The target is the bacterial peptide methionine sulfoxide reductase MsrA.

Target sequence: MTRYTRIPFPALRRLTPLASLLGGLLLVGHAHAFDPQTVPKGVAEGVAQGQEVAIFAGGCFWCMEGPFDKLEGVISTTSGYTAGEQDNPTYKQVSSGGTGHTEAVKVVYEPEKVSYDTLLDVFWHNIDPVAVDRQFCDAGTQYRSGIYPLDEAQRDAAEASRDALKDRFPDGIATEIEAAGPWYAAEDYHQDFYKKNPVRYRFYRAGCGRDDRLEEIWGDDAPAH

Starting binder sequence: EKLNEKEFIALMQRALLKLLNGEITFEEAAELMFYAKKNAEEDYNELFSKFYKIMFKRFGPPP

Backbone model:
Amino acid sequence: MTRYTRIPFPALRRLTPLASLLGGLLLVGHAHAFDPQTVPKGVAEGVAQGQEVAIFAGGCFWCMEGPFDKLEGVISTTSGYTAGEQDNPTYKQVSSGGTGHTEAVKVVYEPEKVSYDTLLDVFWHNIDPVAVDRQFCDAGTQYRSGIYPLDEAQRDAAEASRDALKDRFPDGIATEIEAAGPWYAAEDYHQDFYKKNPVRYRFYRAGCGRDDRLEEIWGDDAPAH
Amino acid sequence: EKLNEKEFIALMQRALLKLLNGEITFEEAAELMFYAKKNAEEDYNELFSKFYKIMFKRFGPPP
């Protein structure tokens, strides 16, 4: 039985050999380049040099691709499974609720065009931060919200973004922040669902009540739909 | 002219029955239900959600 429930952040690498005389004047530790050798299995798939990755769980992953896809600088979104213990899960296995995985989206982006902070802002305004083991009409641990940082900078930014919202949600924010674990892309049927099946997607989204709830939570800050 | 609750339910039921009878597609039934929702005098969200659940349970995989 293979367990992969939590993966600690790798230590940030510091590079200061040529700056020994000026080392105190340069903040070398802020190099934020994506390193495919330091990320969990599956995370680096589809990532070109100069691109970075962010991973979010916002409930039904059909609904989470679109908000990111429309941002300039987002290269791709992939729907998948992560944060659970089971290797190589199928949709049917995850839907049973026993794998520990969330439905999640992997966002590949160009950091020169869109920041991780902007992605966090889009994420928060597209989810219900107080829902436990559910998002909107979808109940189950696979639909819990989450942010899965790949390094210390992402973790610090994610935590700061959650802290900035705590006064708005005084009874607590349910969204987890956990070090990224292995990534498993979902079946092709699920990818780009809102593009391939626009009528089914709109019908699901309307029947689920997601947009009405987002308006209730975020008011003027709710995303346009 | 806006649909009252009875008219809303009747249109939703007709769309569902046509789908069950194979007369229309899932997408066609969904468009009729959207028409009902858009033209209803109130939101009727709980009623709409009940038909939505039947549609996906019978005719489509959940997300």

All structures and binding effects described here come from computational prediction, not from laboratory measurement.

Step 1. In the starting design, our first reference, F34 on the binder's second helix rests against target R202, F203 and A206. What does F34L do?

Prediction: The modelled interface improves greatly, and this variant becomes the reference. L34 keeps R202 and F203 but gives up A206. Leucine may fit here more easily than a rigid ring, though the contacts alone do not explain so large a gain.

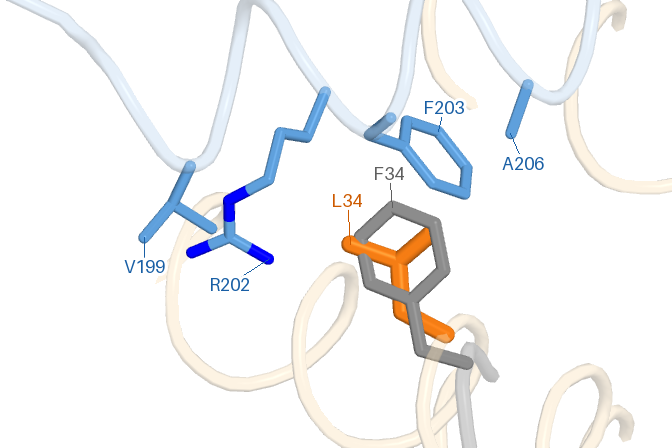
F34L beside target V199, R202, F203 and A206, with the old side chain gray, the new one orange and target residues blue. Dashes in these pictures mark polar contacts in a single prediction; the text follows the consensus of the predictions, so the two can differ.

Step 2. Binder A30, a turn earlier on that helix, lies against target F203. How does A30V fare?

Prediction: It scores far below the reference and is dropped. No reliable binding pose emerges, which suggests that the space beside F203 is too tight for valine's two extra methyl groups.

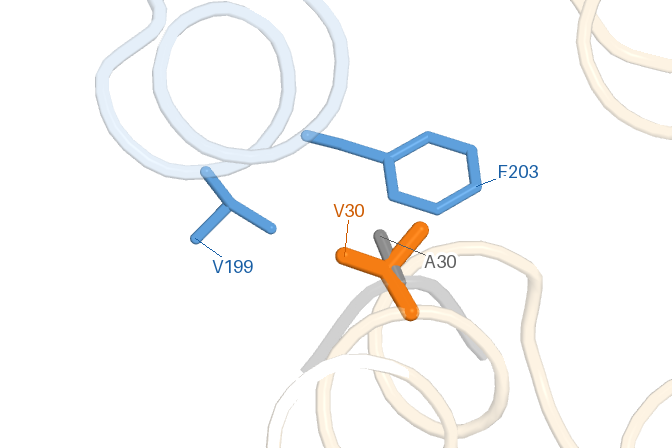
A30V with target V199 and F203.

Step 3. Binder E27 touches target V199 and forms a salt bridge with R200, which binder F59 only grazes. The binder's last residue, P63, contacts target C60, W62 and Y204, and its backbone hydrogen-bonds to Y91. What follows from E27D+F59I+P63W?

Prediction: The mutations are expected to hurt badly, so the reference stays. The pose shifts, and binder S49 gains a hydrogen bond to the backbone of target G207. D27 keeps both partners, while I59 has no lasting contact. W63 touches target W62 and Y189 but loses the Y91 bond. Tryptophan may be too bulky for proline's niche, although no mutation is tested alone.

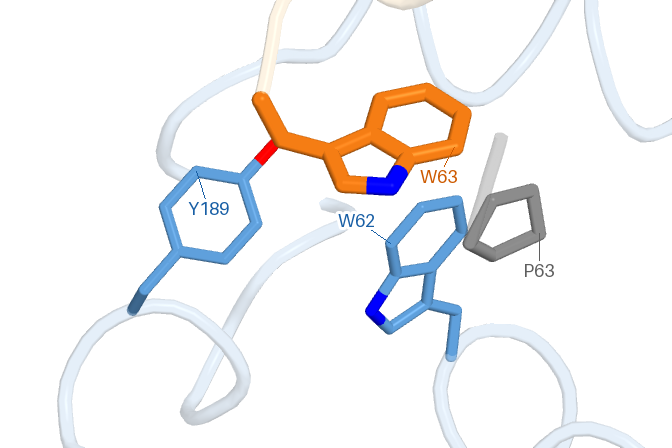
P63W with target W62 and Y189, the old binder overlaid on the new pose.

Step 4. Binder N4, in a loop, makes no regular contact, while Y52 on the third helix meets target F203, Y204 and G207. What is the effect of N4T+Y52W?

Prediction: The pair is predicted to stabilize the complex and becomes the reference. W52 keeps those neighbors, adds target C137 and C208, and hydrogen-bonds to the backbone of F203 and Y204. Since T4 stays off the interface, the broad indole ring and its NH donor are the likelier, though unisolated, cause.

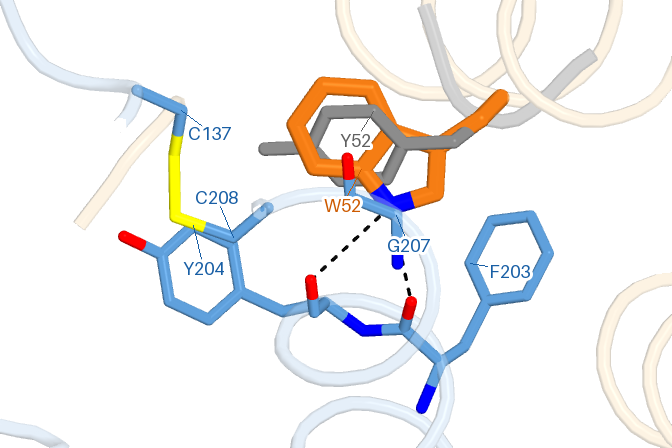
Y52W with target C137, F203, Y204, G207 and C208.

Step 5. Binder E27 pairs with target R200 and touches V199, L34 covers R202 and F203, and F59 brushes R200. How does E27R+L34F+F59A compare?

Prediction: It scores below the reference and is set aside. The binder adopts another pose, in which none of the new residues holds a contact. Arginine at 27 would face a like charge in R200, and L34F undoes the gain of step 1, so either could contribute.

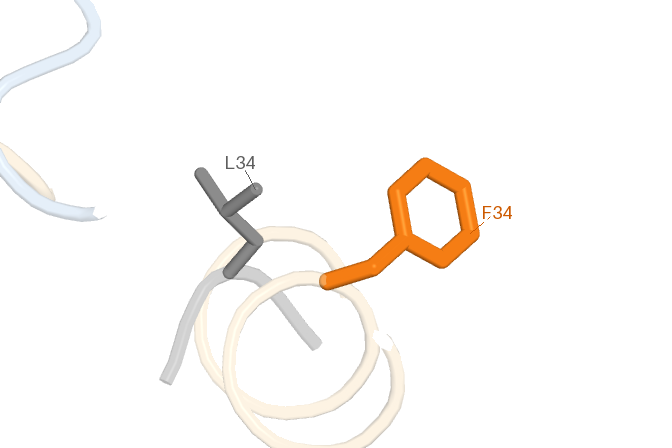
L34F, with the old binder overlaid on the new pose and no target residue near enough to draw.

Step 6. On the second helix, binder E31 leans on target V199 and forms a salt bridge with R202. What happens with E31N?

Prediction: The modelled interface deteriorates, and E31 is retained. The binder sits differently, with N31 making no consistent contact. A shorter, neutral amide cannot form the salt bridge, which probably helps set the binder's position.

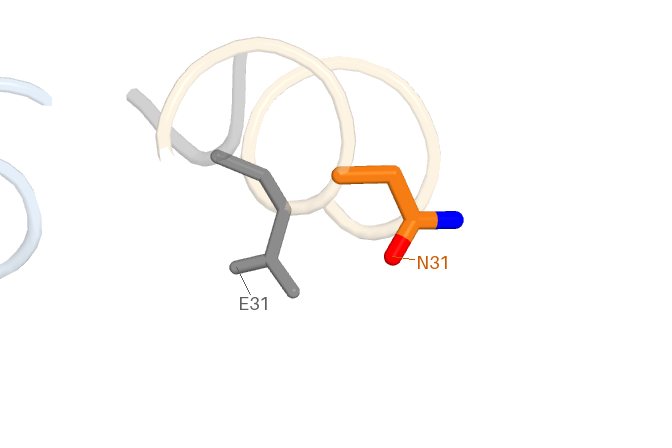
E31N, with the old binder overlaid on the new pose and no target residue within drawing range.

Step 7. Binder K38, farther along that helix, has no stable partner on the target. What does K38E do?

Prediction: Binding is expected to stay about the same, and the reference is unchanged. E38 forms a salt bridge with target R202, but binder E31 loses its own. One ion pair apparently just replaces another.

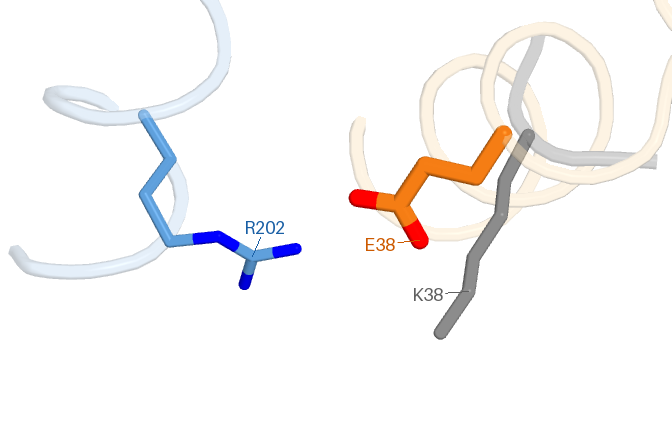
K38E with target R202.

Step 8. Binder F26, on the second helix, lies against target R200 and F203. On the third, F56 contacts R200, F203 and Y204, and F59 skims R200. What comes of F26R+F56G+F59H?

Prediction: The combination is predicted to impair binding severely and is discarded. In the altered pose, R26 sits near the similarly charged target R202, while G56 and H59 lack lasting contacts. Repulsion, lost aromatic packing and glycine's tendency to weaken helices are all plausible causes.

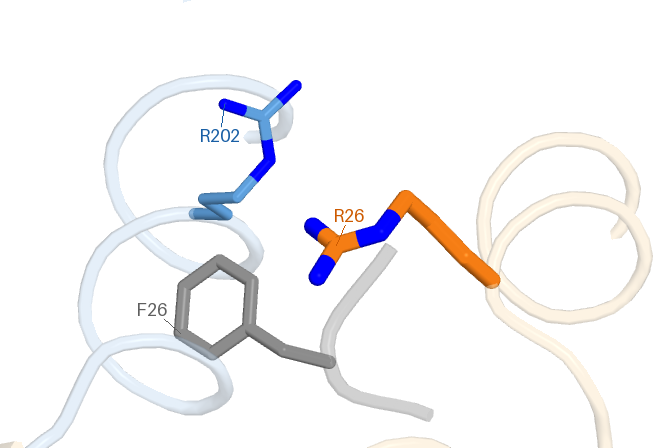
F26R with target R202, the old binder overlaid on the new pose.

Step 9. Binder L20, on the first helix, and S49, on the third, have no regular contacts in the reference. W52 touches target C137, F203, Y204, G207 and C208, with hydrogen bonds to the backbone of F203 and Y204. How does L20E+S49Y+W52M fare?

Prediction: These mutations are expected to help, and all three enter the reference. M52 keeps F203, Y204 and G207 without the hydrogen bonds, and Y49 takes over C137. Binder E27 now also packs against target R200, and F56 against target W62, while E20 stays off the interface. Flexible methionine may let the helix settle while tyrosine covers C137, but the credit cannot be divided.

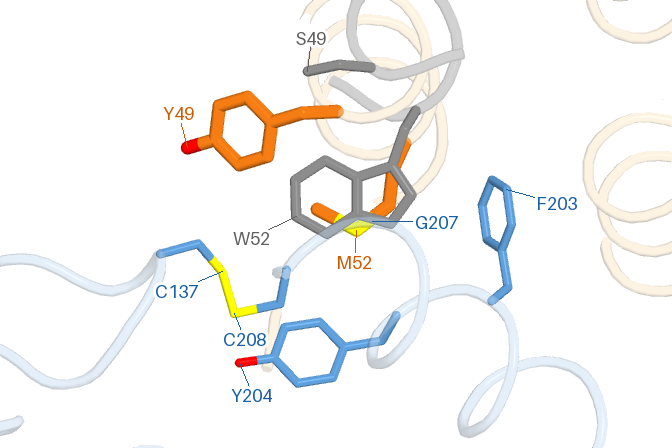
W52M and S49Y with target C137, F203, Y204, G207 and C208.

Step 10. Binder F26 rests on target R200 and F203, and F59 lightly touches R200. What is the effect of F26L+F59S?

Prediction: The pair is predicted to destabilize the complex and is not kept. The pose changes, leaving L26 against target R202 and S59 just grazing Y189 and R200. Losing the ring at 26 probably matters more, given how little F59 touches, though neither is changed alone.

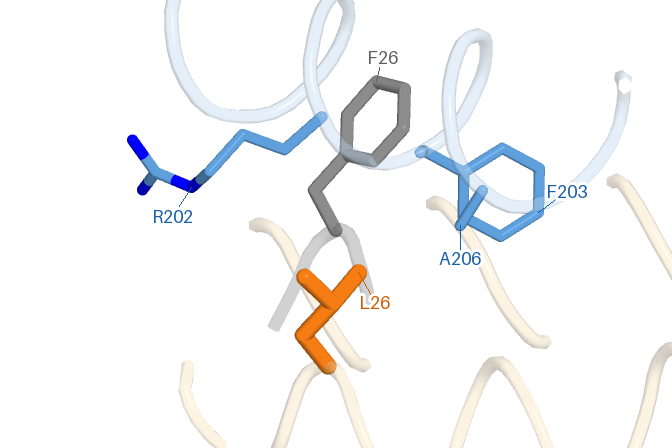
F26L with target R202, F203 and A206, the old binder overlaid on the new pose.

Step 11. Binder L34 contacts target R202 and F203, while F48 on the third helix covers F203, A206 and G207. What does L34N+F48Y do?

Prediction: The modelled interface deteriorates, so the reference stands. Y48 preserves the old contacts, but N34 holds none. The salt bridge from binder E31 to target R202 also goes, as does the contact of binder K37 with A206. A polar amide in leucine's hydrophobic spot is the likelier culprit.

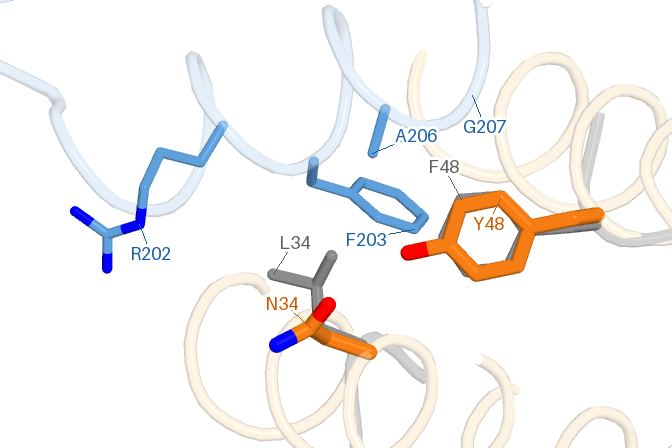
F48Y and L34N with target R202, F203, A206 and G207.

Step 12. Binder A30 and M33, on the second helix, and M55, on the third, all touch target F203. How does A30W+M33I+M55W compare?

Prediction: It scores far below the reference and is dropped. No trustworthy pose is found. Crowding around F203 is a reasonable inference, since even valine at 30 has this effect, but the roles of I33 and W55 remain unknown.

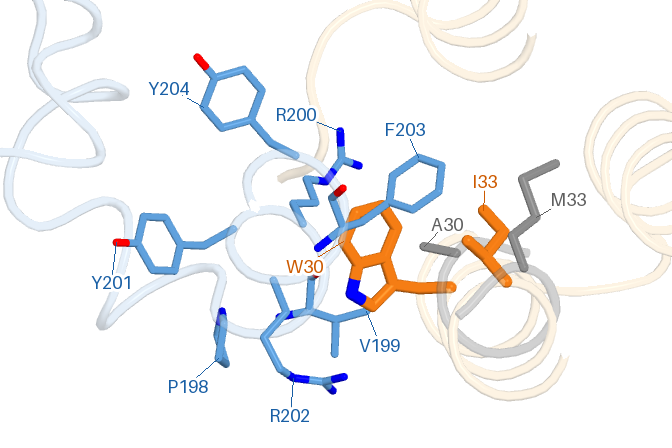
A30W and M33I with target P198 through Y204, the variant overlaid on the earlier design's pose.

Step 13. Binder F48 lies across target F203, A206 and G207. What happens with F48L?

Prediction: The variant scores roughly level with the reference, which keeps F48. L48 retains A206 and G207 but not F203. Binder Y49 gains a contact with G207, and P63 loses its backbone hydrogen bond to target Y143. A nonpolar side chain seems sufficient here, even without a ring.

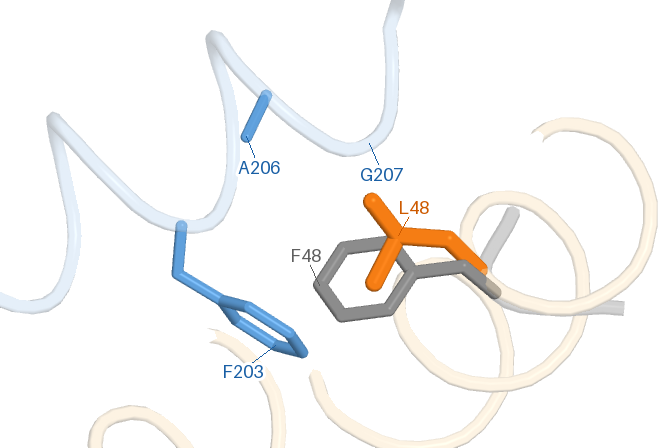
F48L with target F203, A206 and G207.

Step 14. Binder F26 meets target R200 and F203, while E31 touches V199 and pairs with R202. What follows from F26W+E31D?

Prediction: The mutations are expected to hurt and are not carried forward. W26 keeps both neighbors, but D31 only skims V199 and R202. Backbone hydrogen bonds from binder P62 to target Y91 and from P63 to Y143 also disappear. Aspartate is probably too short for the salt bridge, though the larger ring may also disturb the fit.

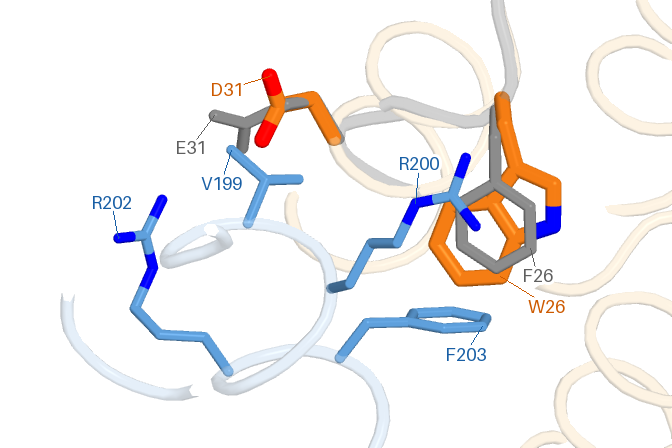
F26W and E31D with target V199, R200, R202 and F203.

Step 15. Binder L34 sits against target R202 and F203, and F48 against F203, A206 and G207. What is the effect of L34I+F48R?

Prediction: This pair is predicted to destabilize the complex greatly and is discarded. It yields no dependable pose. Arginine would put a charge on a nonpolar patch of an arginine-rich helix, and isoleucine's branch near the backbone may fit poorly; their effects cannot be separated.

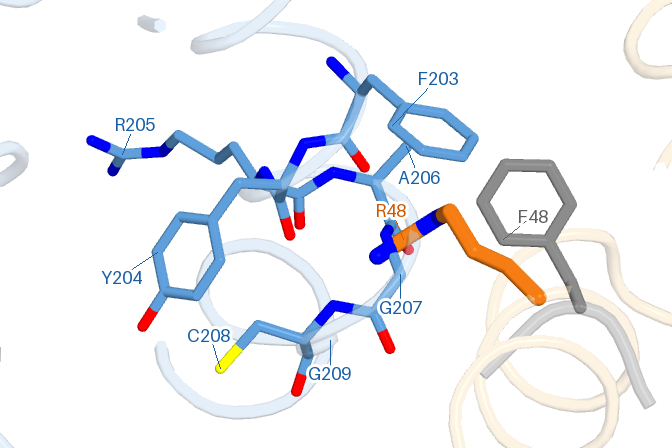
F48R with target F203 through G209, the variant overlaid on the earlier design's pose.

The best design overall is the reference from step 9, which differs from the start by N4T+L20E+F34L+S49Y+Y52M. It scores far above the starting design, and its interface is predicted with confidence.

Final binder sequence: EKLTEKEFIALMQRALLKLENGEITFEEAAELMLYAKKNAEEDYNELFYKFMKIMFKRFGPPP

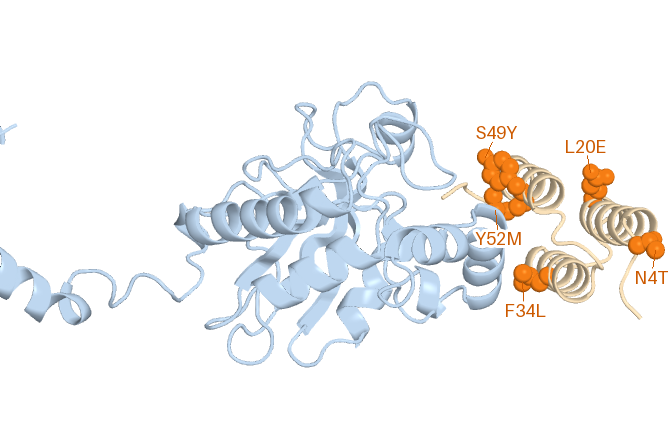
The whole final complex, with the target pale blue, the binder pale orange and the side chains that differ from the start as orange spheres.

The predictions favor a snug hydrophobic cradle for target F203, built from binder F26, A30, M33, L34, F48, M52, M55 and F56. They favor a very small residue at 30, leucine at 34 and keeping the rings at 26 and 56. Position 48 accepts phenylalanine or leucine, and methionine at 52 works well alongside a tyrosine at 49 that reaches target C137.

Beside this core, acidic binder residues at 27 and 31 pair with target R200 and R202, with glutamate's charge and length apparently needed at 31. The binder's proline-rich tail touches target W62, Y189 and Y204 and hydrogen-bonds through its backbone to Y91 and Y143. The predictions argue against extra bulk at 30 and a shorter or neutral residue at 31. With less certainty, because these were tried only in combinations, they also disfavor positive charge at 26, 27 or 48, a polar residue at 34 and a large ring at 63.